Client: My target is an X8 domain-containing protein, possibly just one domain of it. Where does my 82-residue minibinder sit on it?

Target: MAKSTSSLVFLFIFPLLLSCNNLGRNVKFAYGLEAQKSWCVAKPSSSDSTLENNIQYACSILGDCKMIQPGGSCFDPNNLLNHASVVMNQYYAFSGGNGWNCYFAGSGLIAVSDPSYDNCKYA

Starting binder: QLSEADVRELVRLFKEARKSSSGRRRFRRELKRYLLGAFRRKGYKGFLQELKAILRVSGDPELADQFDEADAKAMIKQLKAQ

Here is the predicted structure of the unmutated complex.
Amino acid sequence: MAKSTSSLVFLFIFPLLLSCNNLGRNVKFAYGLEAQKSWCVAKPSSSDSTLENNIQYACSILGDCKMIQPGGSCFDPNNLLNHASVVMNQYYAFSGGNGWNCYFAGSGLIAVSDPSYDNCKYA
Amino acid sequence: QLSEADVRELVRLFKEARKSSSGRRRFRRELKRYLLGAFRRKGYKGFLQELKAILRVSGDPELADQFDEADAKAMIKQLKAQ
């Protein structure tokens, strides 16, 4: 792959299309105990300062954020929005996946389609 | 507005994307071309409407409802930078 950069549009659209498998299988097994898995992703219009604050906060709670550092599976694309999105979700999953865990001062979006791409697996 | 024919074509390209890296590159290129085309025809509002339509068809209407024009502007900027 000579150019592996992805825009956030591809992060939202491409994984969603991969997740079509559930369309015909609506889940009556959900008797209230089986919650639909969700992810937290960064709102594209968030300011750099908001995204930097989100990374710092989430990584301090998580203890490390090696996945968004050079050599990490989520380092590329090397931009602030991608890195913030990954660690915001890591925090979201770590904290129990409740809606308020994705608030981040209004910069978090809840997705019900897996935003993972290439080697970057969102928790 | 996203047509049934457009959805069929995106699904077809997605199935090819699962088979090879060249298919994945083609899918990304065509999706980018489609969404930038919506921007050229109808501006940020048109881009946002088409993006939301794709998200709703893909089964994530709540994510679609969370995007606004500021997000569309940021996404277009990123798409043009590629």

Consultant: It covers a hydrophobic helical stretch of the target, from V9 to L18, along with K43 to S45 and the strand and loop from L109 to V112. All structures and binding effects here, however plausible, are computed rather than measured. Each variant is compared with the parent sequence, meaning the best design up to that point.

Client: Is D71E a neutral change as far as predicted binding goes?

Consultant: No, it's predicted to be very detrimental. Binder D71, in helix 5, forms a salt bridge with target K43, rests against P44, and hydrogen-bonds to the backbone and side chain of S45. With glutamate, no reliable binding arrangement emerges. The charge is the same, so the extra length is the likely problem.

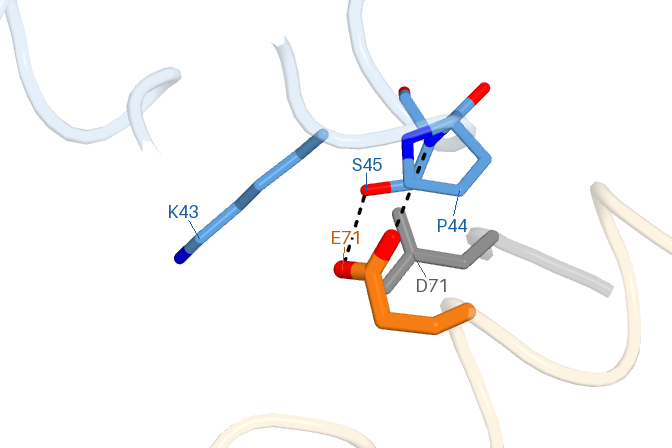
D71E beside target K43, P44 and S45, with the old side chain in gray, the new one in orange and target residues in blue. Only one of the repeated predictions is pictured each time, with dashes for its possible hydrogen bonds; the discussion ignores those that don't recur across predictions.

Client: Should I expect Q66L+L79A to leave binding intact, or change it?

Consultant: Expect a large change for the worse. Binder Q66, in helix 4, hydrogen-bonds to the backbone of target I110, while L79, in helix 5, covers target V9 and F10. Leucine's side chain cannot hydrogen-bond, and alanine covers little. The variant can't be placed with confidence, and either mutation could be responsible.

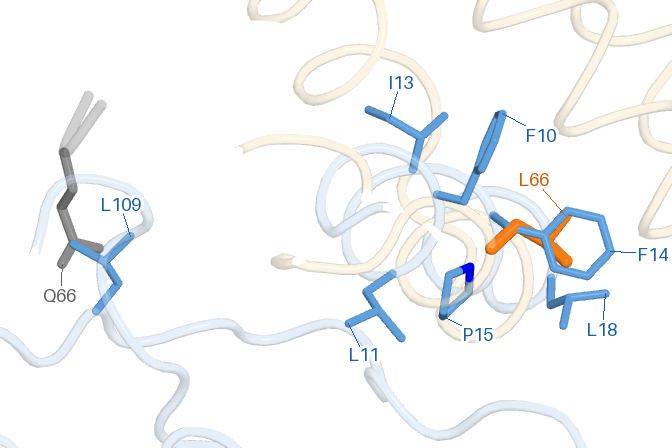
Q66L, with the variant laid onto the parent's pose, near target F10, I13, F14 and L109.

Client: Does the L63K variant lose predicted affinity?

Consultant: Yes, much of the predicted affinity is lost. Binder L63, in helix 4, lies against target L109, and the lysine variant has no dependable pose. Burying a charge beside that leucine is probably costly.

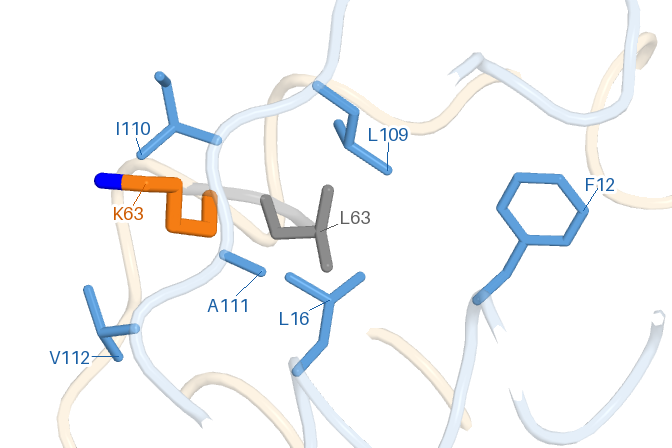
L63K among target F12, L16 and L109 to V112.

Client: Does M75L leave the modelled affinity intact?

Consultant: Yes, it's modelled as about the same, so the parent sequence stays. Binder M75, in helix 5, touches target V9, F12 and P44. Leucine keeps only P44, while binder D60 gains a hydrogen bond to target S113. A shorter hydrophobic side chain seems adequate.

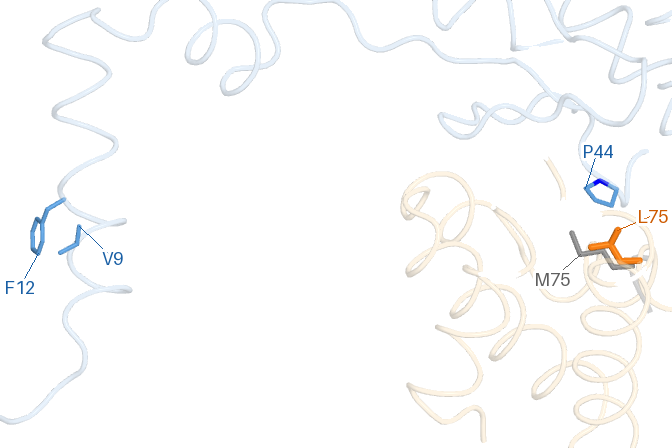
M75L with target V9, F12 and P44.

Client: Is K32R predicted to be a gain-of-affinity substitution?

Consultant: No, predicted affinity is essentially unchanged, and it isn't kept. Binder K32, in helix 2, leans on target F10, whereas arginine makes no lasting contact. That suggests the original contact contributes little.

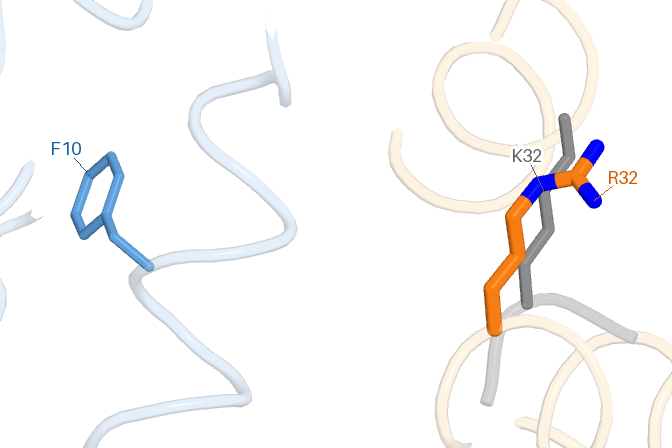
K32R with target F10.

Client: How would modelled binding shift if the binder took on F27L+S58A?

Consultant: It's predicted to strengthen, and this becomes the parent sequence. In helix 2, binder F27 touches target F14 and L17, and leucine keeps just F14. In helix 3, S58 meets target L16, while alanine only grazes L17 and C20. Binder L31 trades target F10 for L17, binder I54 also reaches L17, and binder F14 reaches target C20. Smaller side chains may let the target helix settle differently, though neither mutation can be credited alone.

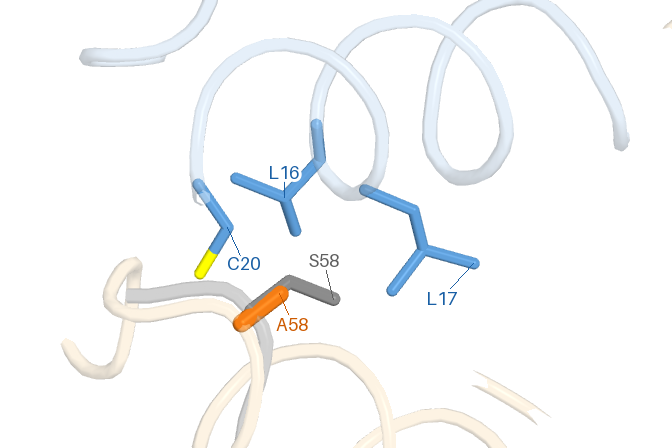
S58A with target L16, L17 and C20.

Client: Is D71S+M75L neutral for predicted binding?

Consultant: No, it's predicted to be severely detrimental, with no trustworthy pose. Serine removes the charge that pairs with target K43, and leucine replaces a methionine touching target L8, F12 and P44. M75L alone is neutral in the starting binder, which points toward D71S.

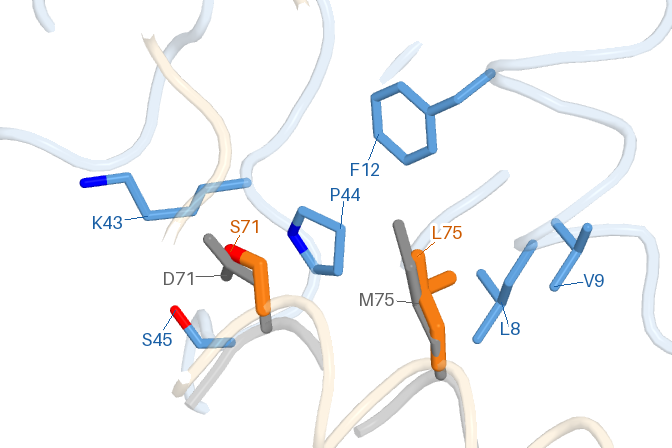
D71S+M75L with target L8, V9, F12 and K43 to S45.

Client: Should I expect the binder's F14L to preserve binding, or change it?

Consultant: Expect it to be preserved, with the parent sequence unchanged. At this helix 1 position, phenylalanine and leucine both contact target L17 and C20, so the aromatic ring appears dispensable.

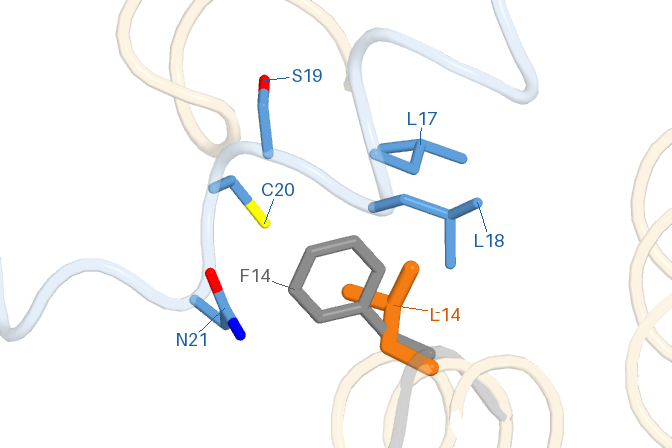
Binder F14L beside target L17 to N21.

Client: Does D60N+Q82A lose affinity in the predictions?

Consultant: Yes, predicted affinity falls sharply. Binder D60, in a loop, touches target V112 and hydrogen-bonds to its backbone. Asparagine instead touches target C20 and bonds to S113. At the binder's end, Q82 brushes target S4 and T5, while alanine meets S7. Losing the backbone bond is a plausible cause, but the mutations aren't separated.

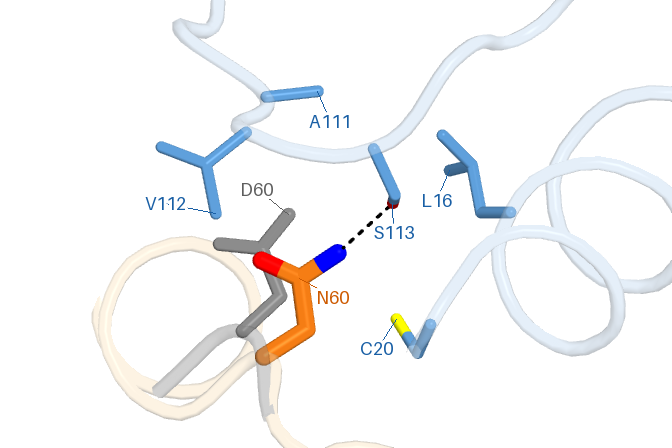
D60N with target L16, C20 and A111 to S113.

Client: Does F14M+F67D leave the binder's computed affinity intact?

Consultant: No, computed affinity drops steeply, and no convincing complex forms. Binder F14 contacts target L17 and C20, while F67, in a loop, nestles against target F12, P44 and L109. Methionine stays hydrophobic, but aspartate brings charge into a nonpolar cluster. That makes F67D the likelier cause, without proving it.

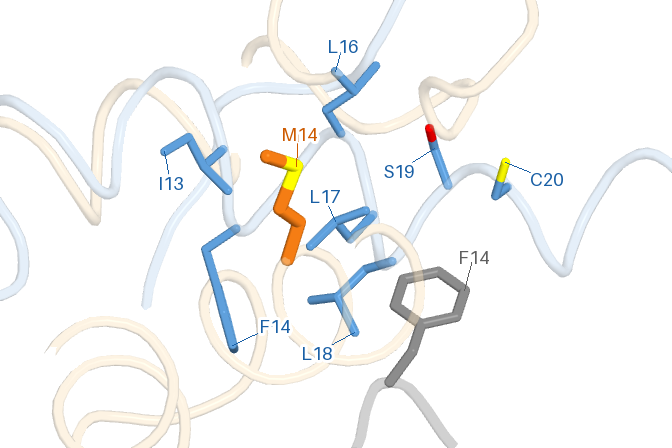
Binder F14M, with the variant laid onto the parent's pose, near target I13, F14 and L16 to C20.

Client: Is M75Y expected to gain affinity?

Consultant: No, it greatly reduces expected affinity. Binder M75 fits against target L8, F12 and P44, and with tyrosine the binder's placement becomes uncertain. Since leucine is tolerated in the starting binder, the bulky ring or its hydroxyl probably suits this space poorly.

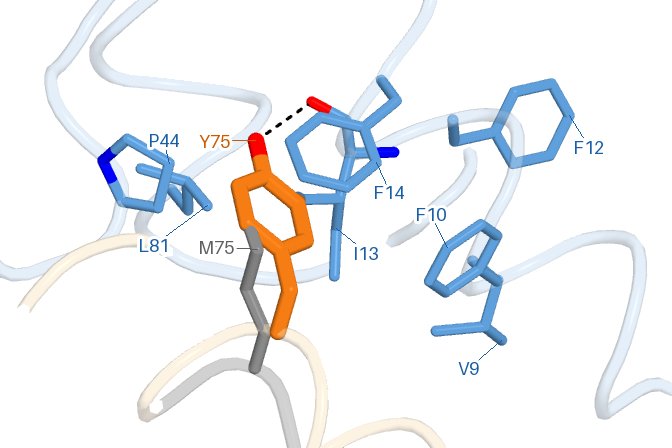
M75Y near target V9, F12, P44 and L81.

Client: How would predicted binding shift with Q78M?

Consultant: It's predicted to strengthen, so Q78M joins the parent sequence. In helix 5, glutamine touches only target L8, whereas methionine reaches L8, V9 and L81. A flexible nonpolar chain plausibly suits that greasy patch better. Elsewhere, binder D60 and L63 pick up target A111, and binder R18 bonds to the backbone of target C20, though binder Q66 loses its backbone bond to target K43.

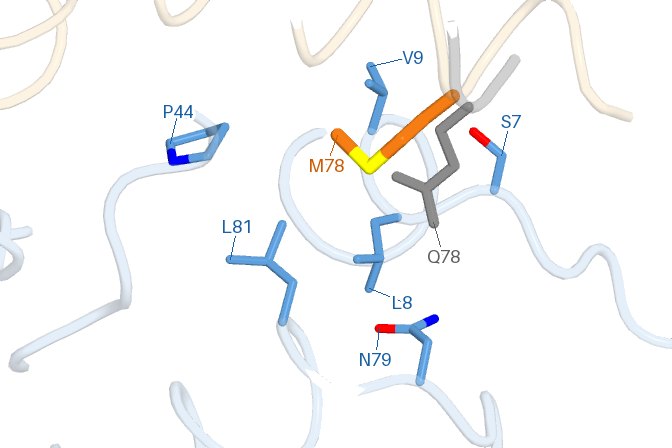
Q78M near target L8, V9, P44 and L81.

Client: Is the binder's F14M, by itself, neutral for modelled binding?

Consultant: Yes, it's modelled as neutral and isn't carried forward. Phenylalanine here touches target L17 and L23, and methionine retains L17. This adds to the suspicion that F67D causes the earlier pair's loss, although the parent sequence differs.

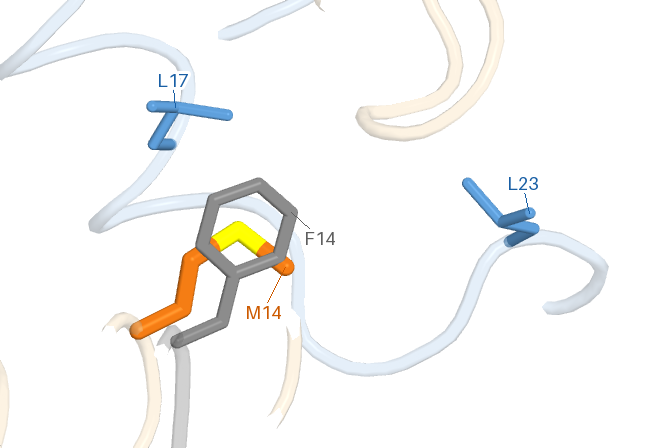
Binder F14M with target L17 and L23.

Client: On this parent sequence, should I expect D71E to leave binding intact, or change it?

Consultant: Expect it to become far worse. Glutamate keeps the hydrogen bonds to target S45 but loses the K43 salt bridge and the P44 contact. Binder F67 also comes away from target P44. The longer side chain apparently cannot satisfy S45 and K43 together.

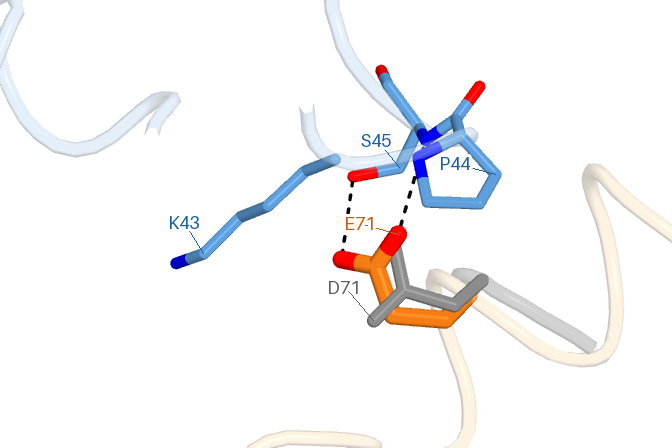
D71E with target K43, P44 and S45.

Client: Does the E62V variant lose computed affinity?

Consultant: No, it gains computed affinity and becomes the parent sequence. Binder E62, in helix 4, hardly reaches target V112, whereas valine sits against both I110 and V112. A compact hydrophobic group probably matches those side chains better than a carboxylate does.

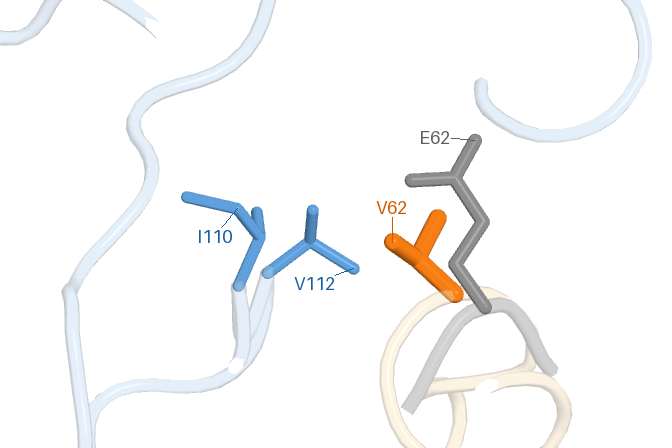
E62V with target I110 and V112.

Client: Does V57A+D68T leave predicted affinity intact?

Consultant: No, predicted affinity drops. Binder V57, in helix 3, skims target L23, and alanine has no steady partner. Binder D68, in a loop, forms a salt bridge with target K43 that threonine cannot replace. The binder shifts, its L27 and R28 leaving target F14 while its R24 pairs with target D118. The lost K43 bridge may explain the drop, but V57A could contribute.

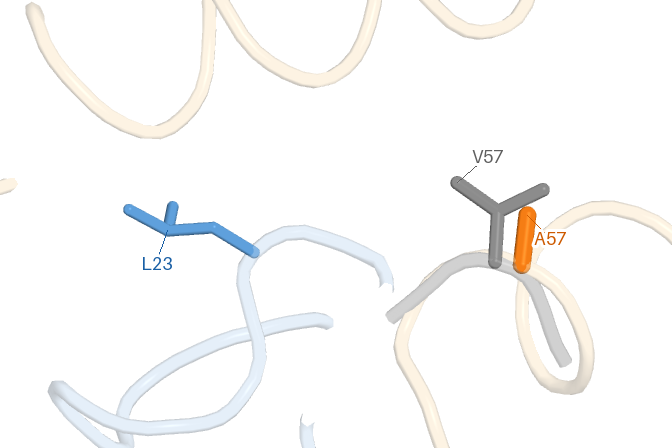
V57A with target L23.

Client: Is D60L a gain-of-affinity mutation in the predictions?

Consultant: No, it heavily reduces predicted affinity. Binder D60 lies along target A111 to S113, hydrogen-bonding to the V112 and S113 backbone and the S113 side chain. Leucine's side chain can make none of those bonds, which may be why no credible pose appears.

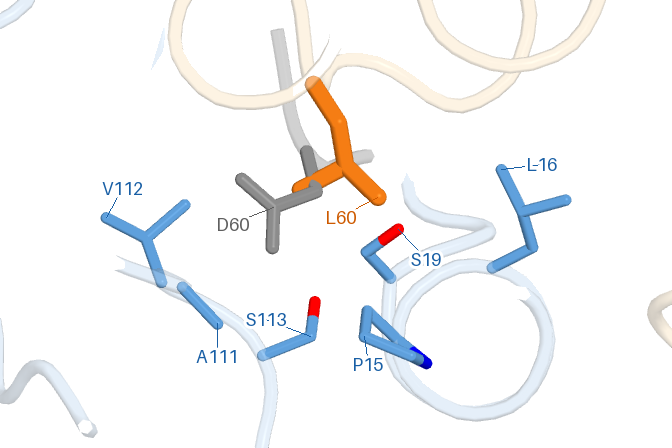
D60L near target L16 and A111 to S113.

Client: How would computed binding shift if the binder took on D71N?

Consultant: It's computed to weaken greatly. Asparagine preserves the contact with target P44 and the hydrogen bonds to S45, but loses K43. Binder L27 and R28 also let go of target F14. Asparagine is nearly aspartate's size, so the missing charge is the likely cause.

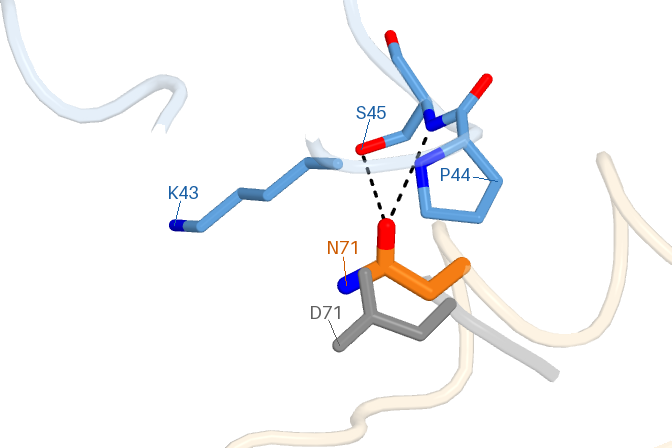
D71N with target K43, P44 and S45.

Client: Is A70D a neutral change for expected binding?

Consultant: Yes, it's expected to be neutral, and it isn't kept. At this helix 5 position, alanine and aspartate both merely brush target S45. Binder R28 loses its contact with target F14, at no apparent cost.

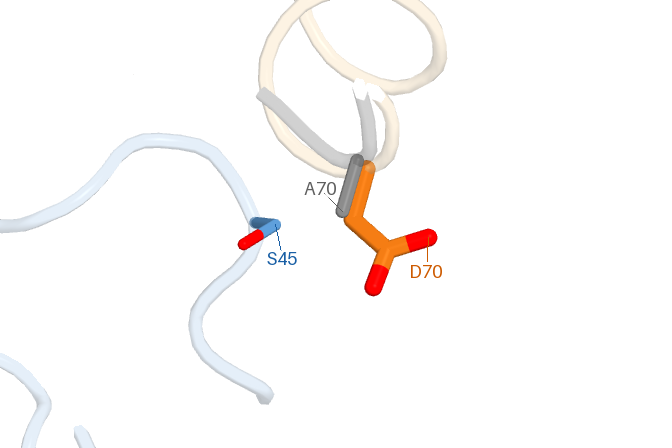
A70D with target S45.

Client: Which design comes out best overall?

Consultant: The one carrying F27L+S58A+E62V+Q78M. It's predicted to bind far better than the starting binder, and its interface is modelled with confidence.

Final binder: QLSEADVRELVRLFKEARKSSSGRRRLRRELKRYLLGAFRRKGYKGFLQELKAILRVAGDPVLADQFDEADAKAMIKMLKAQ

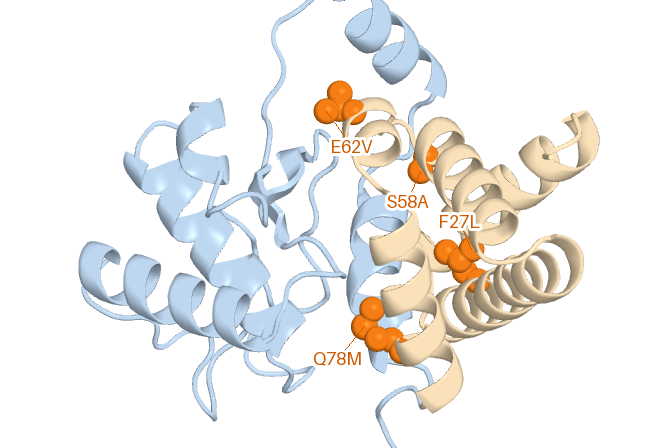
The whole final complex, with the target pale blue, the binder pale orange and the side chains that differ from the start as orange spheres.

Client: So what does this target want from a binder?

Consultant: The predictions favor precise polar anchors amid hydrophobic packing. The clearest is aspartate at binder position 71, facing target K43 to S45, where both length and charge seem to matter: glutamate and asparagine each fare far worse. They also favor aspartate at binder position 60, bonding to target V112 and S113. Binder Q66 and D68 look worth keeping, though that evidence comes only from paired mutations.

For packing, they favor binder V62 and L63 against target L109 to V112, M78 against target L8 and L81, and probably F67 against target F12, P44 and L109. The smaller binder pair L27 and A58 is favored along the target's hydrophobic helix. Binder position 14 accepts phenylalanine, leucine or methionine, and position 75 accepts methionine or leucine. In the binder, the predictions argue against replacing either anchoring aspartate, putting tyrosine at 75, or bringing charge into position 63 and probably 67.